# Recognition of a transglycosylase SLT domain-containing protein by a minibinder

Target, from Acetobacteraceae: MSVCTGLDISQLKHEIIAPTLQAIALDGPAAVNLVTGIALAESRAAYLRQFNGPALGLWQMEPATHDDCWTNFLNSTAQSVLRGRIEGLLSPEPRLTQLVSNLRYACAMARVRLFRAPAPLPSATDAVALSAYHKQFYNSVLGAANAGANRVLFQAAIDAS

Starting minibinder: SLEERVVEATIAYFELLREAKREFGADDPLYQEYSHRLYELKYEWQLAPSDEASEEFREEQLEALRENRREFRREFRERRRRRGR

The site centered on target F115 and the following loop, A117 to S123, which offered proline rings for packing and backbone groups for hydrogen bonding. Binder helix 1 lay against target P118 to P120. Helix 2 also reached target L26, F73 and S76 to Q79, while the binder loop after it met target L121 and S123.

All structures and binding effects here were computed, not measured, and may be mistaken.

## 1. F14R and W45F

Binder F14, in helix 1, rested on target P118, and W45, in helix 2, on target A119 and P120. Taken as a pair, the mutations were predicted to disfavor binding strongly. No reliable complex emerged to show which was responsible, and the starting design remained the parent.

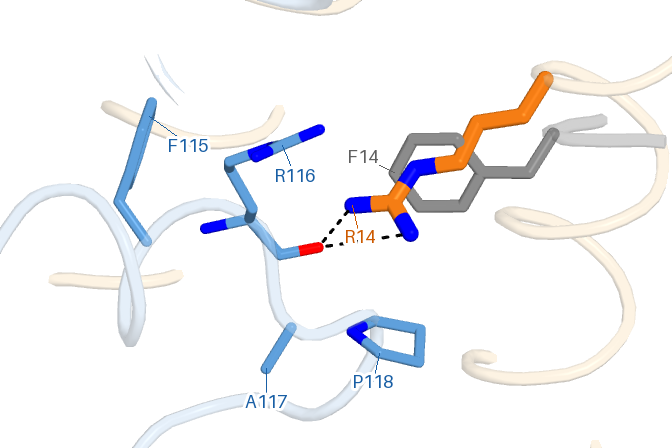
F14R near target F115 to P118, with the old side chain gray, the new one orange and target residues blue. These views use one predicted model apiece and draw its polar contacts as dashes; the text goes by what most predictions agree on, which may be fewer bonds.

## 2. E3L and T10K

In helix 1, E3 lay against target P120 and T10 against target P118. The mutations made predicted binding much weaker. The mutant could not be placed with confidence, so disturbed packing on the prolines was only a possible cause.

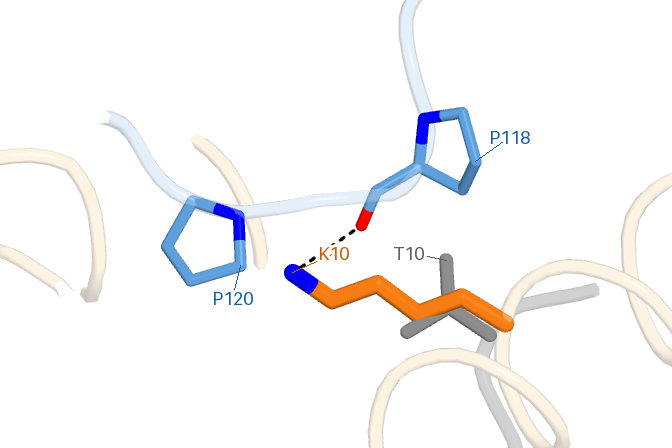
T10K with target P118 and P120.

## 3. Y39W and Q46H

In helix 2, Y39 contacted target F73, Q79 and F115, and Q46 hydrogen-bonded to target R111. With both mutations, binding was expected to be greatly improved, and this mutant became the parent.

W39 kept the tyrosine's partners and added target A78, while H46 made no stable contact. The larger indole plausibly covered this partly aromatic patch better, although neither mutation was tested alone.

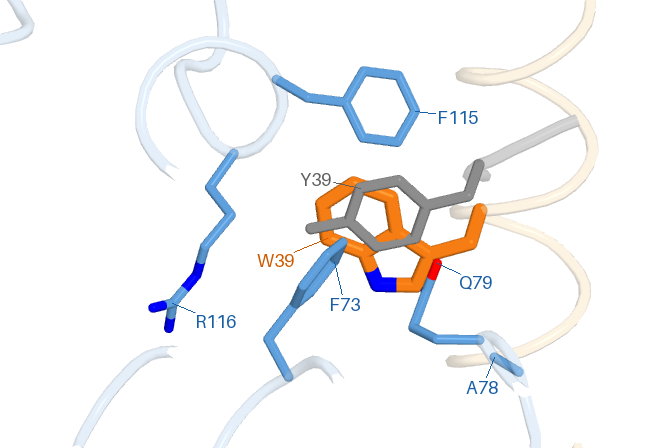
Y39W among target F73, A78, Q79 and F115.

## 4. F14R and L47M

Binder F14 sat on target P118, and L47, in helix 2, grazed target A25. Together, the mutations appeared in the prediction to disfavor binding heavily. Without a trustworthy structure, the loss could not be assigned to either.

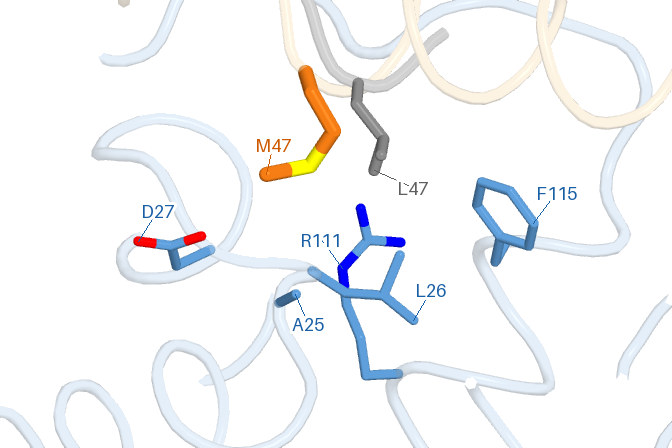
L47M near target A25, L26 and F115.

## 5. H36S and W39M

H36, in helix 2, hydrogen-bonded to target T77 and leaned on T77 and A78; binder W39 covered the patch around target F73 and F115. The mutations made modelled binding far weaker.

Binder S36 only brushed target A78, and M39 lost that residue while keeping its other partners. Binder H46 gained target L121, and E3 left target P120. The smaller side chains probably left the target's T77 and A78 poorly held.

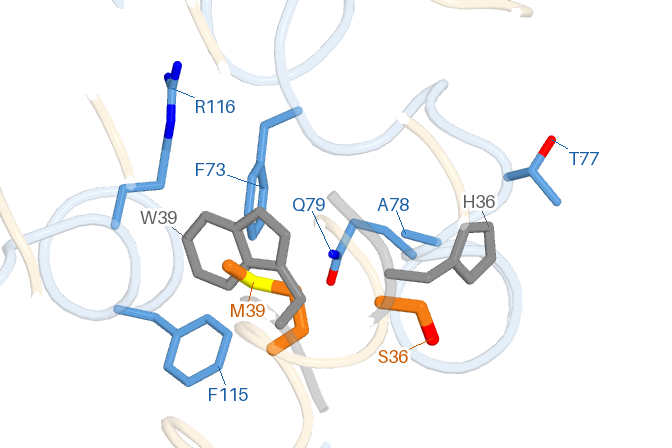
W39M and H36S with target F73, T77, A78 and F115.

## 6. F14P and K42F

Binder F14 contacted target P118. K42, in helix 2, lay on target F115 and hydrogen-bonded to the backbone of F115 and A117. With these mutations, binding was expected to be severely compromised.

No dependable pose was found. Proline may have distorted helix 1, and a phenyl ring could not have supplied the lysine's side-chain hydrogen bonds.

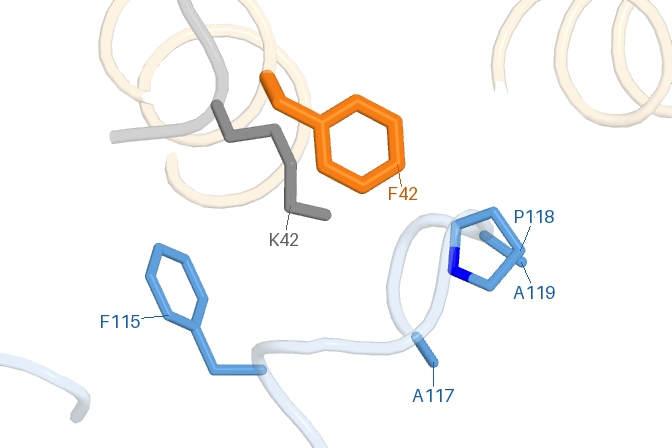
K42F laid onto the parent's pose, near target F115 and A117.

## 7. W39Y and S50V

Binder W39 touched target F73, A78, Q79 and F115. S50, in the binder loop, rested on target L121 and hydrogen-bonded to its backbone. Taken together, the mutations were computed to disfavor binding strongly.

Y39 retained only target F73 and F115, and V50 skimmed target L121 and P122. Again binder H46 gained target L121 and E3 lost target P120. Both the smaller ring and the lost hydrogen bond may have contributed.

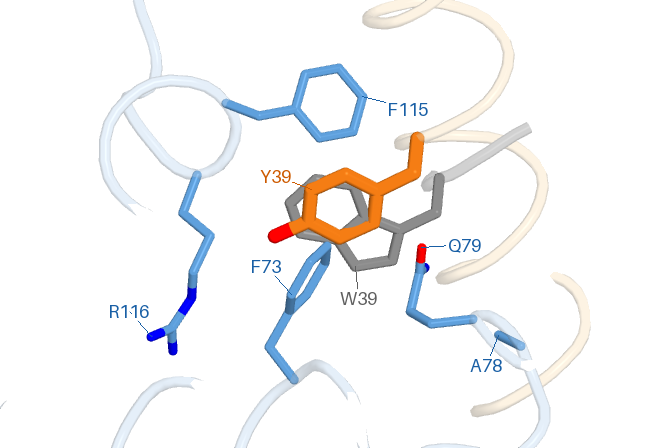
W39Y among target F73, A78, Q79 and F115.

## 8. W39P and L47V

Binder W39 occupied the target's aromatic patch, while L47 just reached target A25. The pair made predicted binding much weaker. No credible complex resulted; proline would have removed the indole surface and may also have bent helix 2.

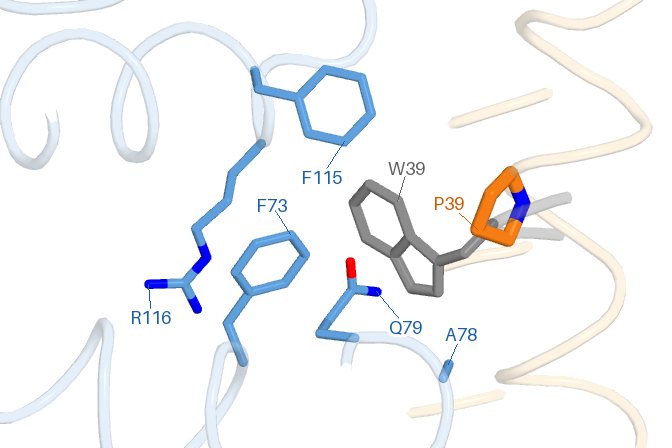
W39P laid onto the parent's pose, near target F73 and F115.

## 9. S35D and R73K

S35, in helix 2, grazed target A78, and binder R73, in helix 3, had no lasting target contact. With both mutations, binding was expected to be improved, and they were carried forward.

D35 lightly touched target S76 and A78, and binder K73 stayed out of the interface. These contacts did not explain the gain.

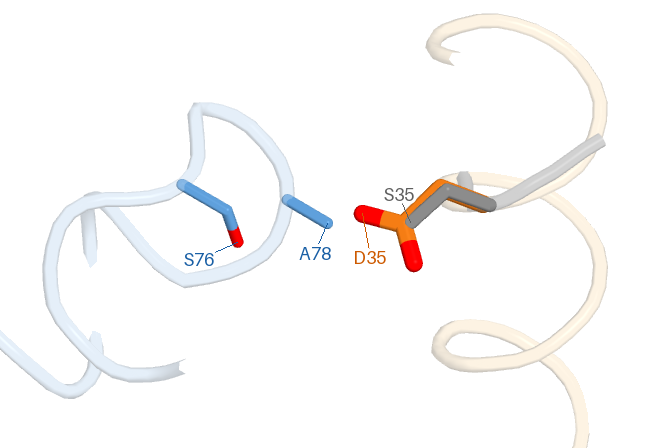
S35D beside target S76 and A78.

## 10. V7I and F14V

In helix 1, V7 lay against target P118 and A119, and F14 against P118. As a pair, the mutations were predicted to disfavor binding sharply.

I7 kept the valine's partners, but V14 no longer held the target. This suggested that position 14 needed enough length to reach target P118, though a cost from I7 was not excluded.

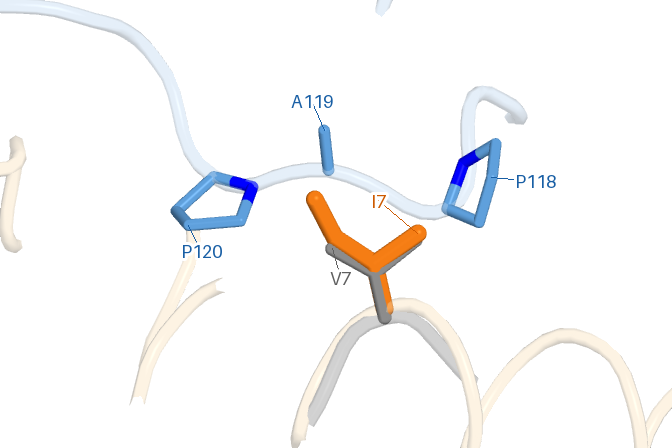
V7I with target P118, A119 and P120.

## 11. V7W and Y43F

Binder V7 contacted target P118 and A119. Y43, in helix 2, sat on target L26 and F115 and hydrogen-bonded to target Q79. The mutations made computed binding far weaker.

The pose was uncertain. Tryptophan may have crowded the target loop, and phenylalanine lacked the tyrosine's hydrogen-bonding hydroxyl.

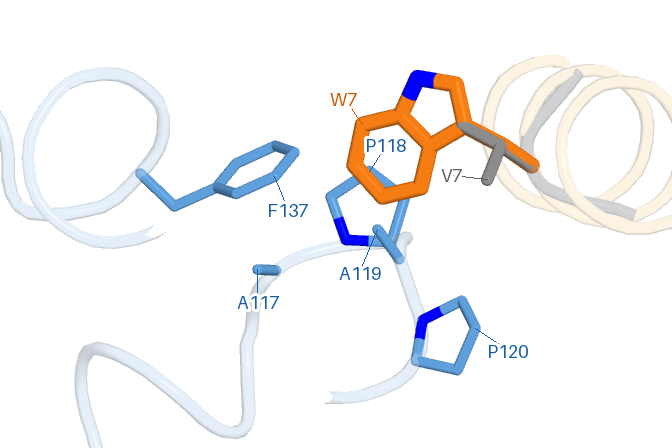
V7W laid onto the parent's pose, near target P118, A119 and F137.

## 12. F14R and K42H

Binder F14 rested on target P118, while K42 lay on target F115 and bonded to the backbone of F115 and A117. With these mutations, binding was expected to be improved, and the mutant became the parent.

R14 kept target P118 and added a hydrogen bond to the backbone of target R116. H42 preserved the lysine's contacts and also reached target P118. Elsewhere, binder W39 traded target A78 for R116, Y43 moved its hydrogen bond from target Q79 to the A25 backbone, H46 bonded to the target A119 backbone, and K21 lost its bond to target N72.

Both new side chains could combine packing with hydrogen-bond donation, which probably suited this exposed backbone. F14R had fared badly alongside W45F or L47M, so either those mutations caused the losses or arginine depended on its surroundings.

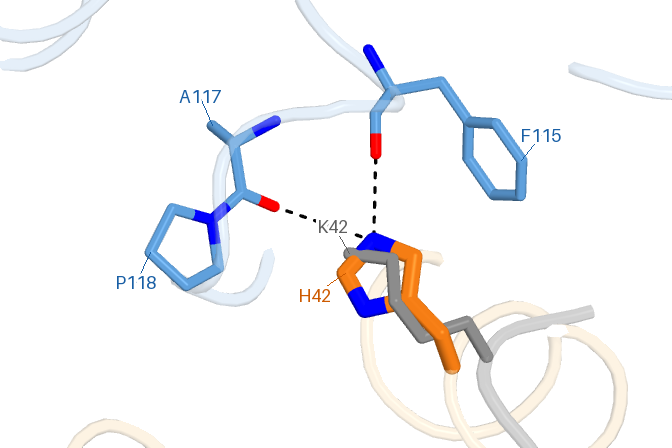
K42H with target F115, A117 and P118.

## 13. K21N and Q32F

K21, in helix 1, brushed target N72, and Q32, in helix 2, brushed target T77. Taken together, the mutations appeared in the model to disfavor binding strongly.

N21 made no stable contact, F32 settled on target T77, and binder H36 lost its packing against target A78. This edge may have preferred long polar side chains, but the modest contact changes hardly explained so large a loss.

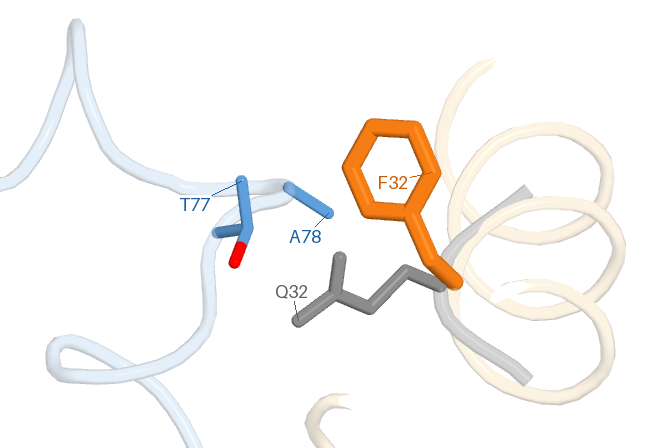
Q32F beside target T77 and A78.

## 14. H42S and D51S

Binder H42 bonded to the backbone of target F115 and A117 and lay against F115 and P118. D51, in the binder loop, touched and hydrogen-bonded to target S123. The mutations made predicted binding much weaker. No reliable structure was obtained, but serine may have been too short to maintain either set of contacts.

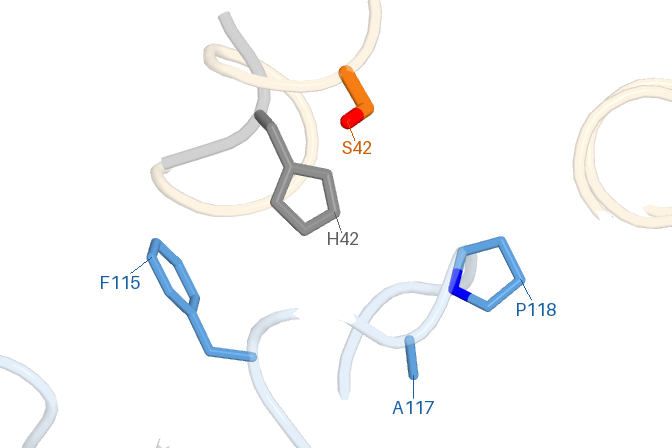
H42S with target F115, A117 and P118.

## 15. A64G and E75R

Neither A64 nor E75, both in binder helix 3, had a stable target contact. With these mutations, binding was expected to be essentially untouched, and the parent was retained. Binder W39 lost target R116, but both new residues stayed outside the interface, which probably explained the tolerance.

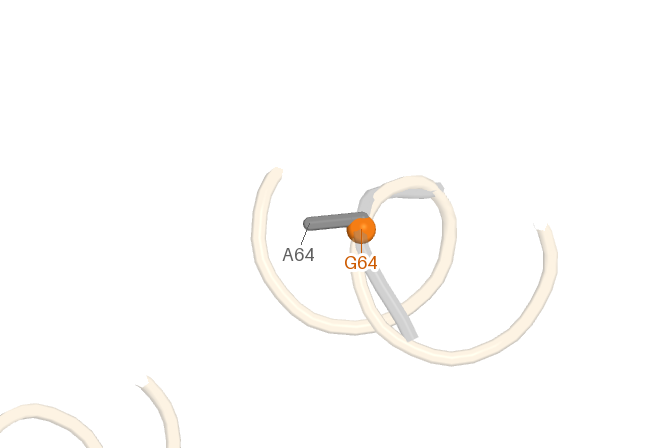
A64G, with no target residue near enough to draw.

## 16. R14E and H46Q

Binder R14 held target P118 and the R116 backbone. H46 by now lay against target F115 and L121 and hydrogen-bonded to target R111 and the backbone of A119 and L121. In combination, the mutations were predicted to disfavor binding heavily.

The mutant had no convincing pose. Glutamate could not have donated arginine's hydrogen bond, and glutamine, although accommodated in the starting design, may have packed less well than histidine.

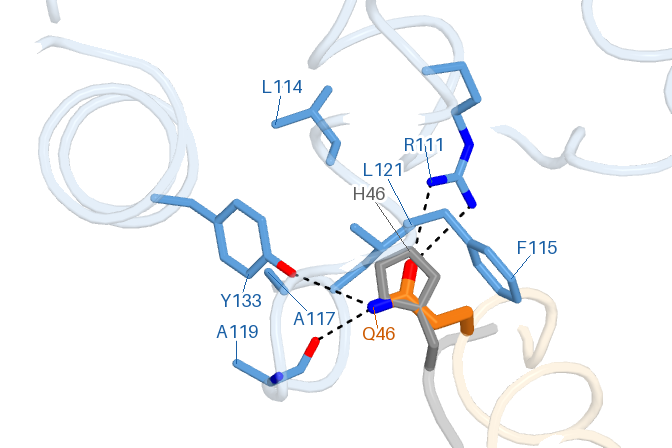
H46Q among target R111, F115, A119 and L121.

## 17. Q32R and Y43A

Binder Q32 grazed target T77, while Y43 covered target L26 and F115 and bonded to the target A25 backbone. The mutations made modelled binding far weaker.

Neither new residue held the target; binder E3 also lost target P120, and L47 lost target L26. Removal of the aromatic ring was the likelier cause.

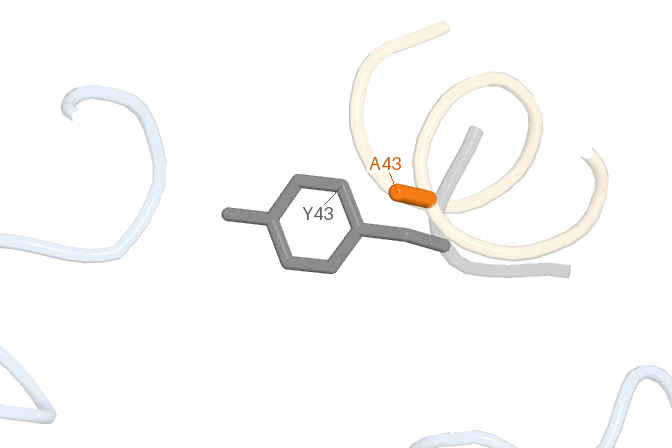
Y43A, with the parent laid onto the new pose and no target residue near enough to draw.

## The final design

Mutant 12 was the best overall. It carried F14R, S35D, Y39W, K42H, Q46H and R73K, had a confidently modelled interface, and was predicted to bind far better than the starting design.

Final sequence: SLEERVVEATIAYRELLREAKREFGADDPLYQEYDHRLWELHYEWHLAPSDEASEEFREEQLEALRENRREFKREFRERRRRRGR

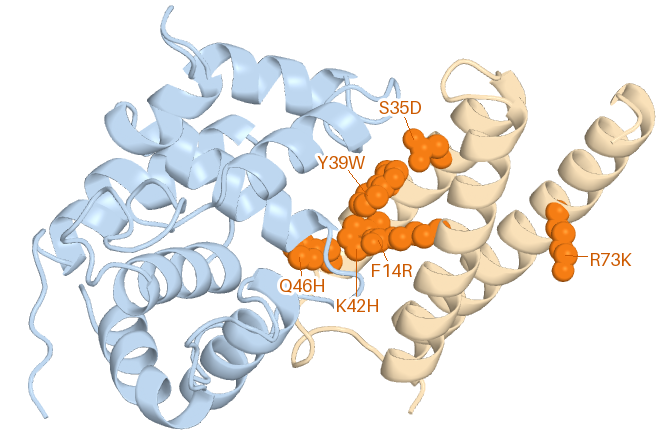
The final complex, with the target pale blue, the binder pale orange and side chains that differ from the start as orange spheres.

## What the target asked of a binder

The predictions favored broad aromatic side chains around target F115: tryptophan at binder position 39, toward target F73, and tyrosine at 43, toward target L26. Along target F115 to L121, they favored side chains that both packed and hydrogen-bonded to backbone, namely binder R14, H42, W45 and H46. Compact binder V7 and T10 lay on target P118, while binder S50 and D51 made polar contacts with target L121 and S123.

The predictions disfavored mutants with smaller side chains at 36, 39, 42 or 43, valine or glutamate at 14, tryptophan at 7, or proline in the contacting helices. The helix 3 changes tried were tolerated. Because the mutations came in pairs, each preference for a single position remained an inference.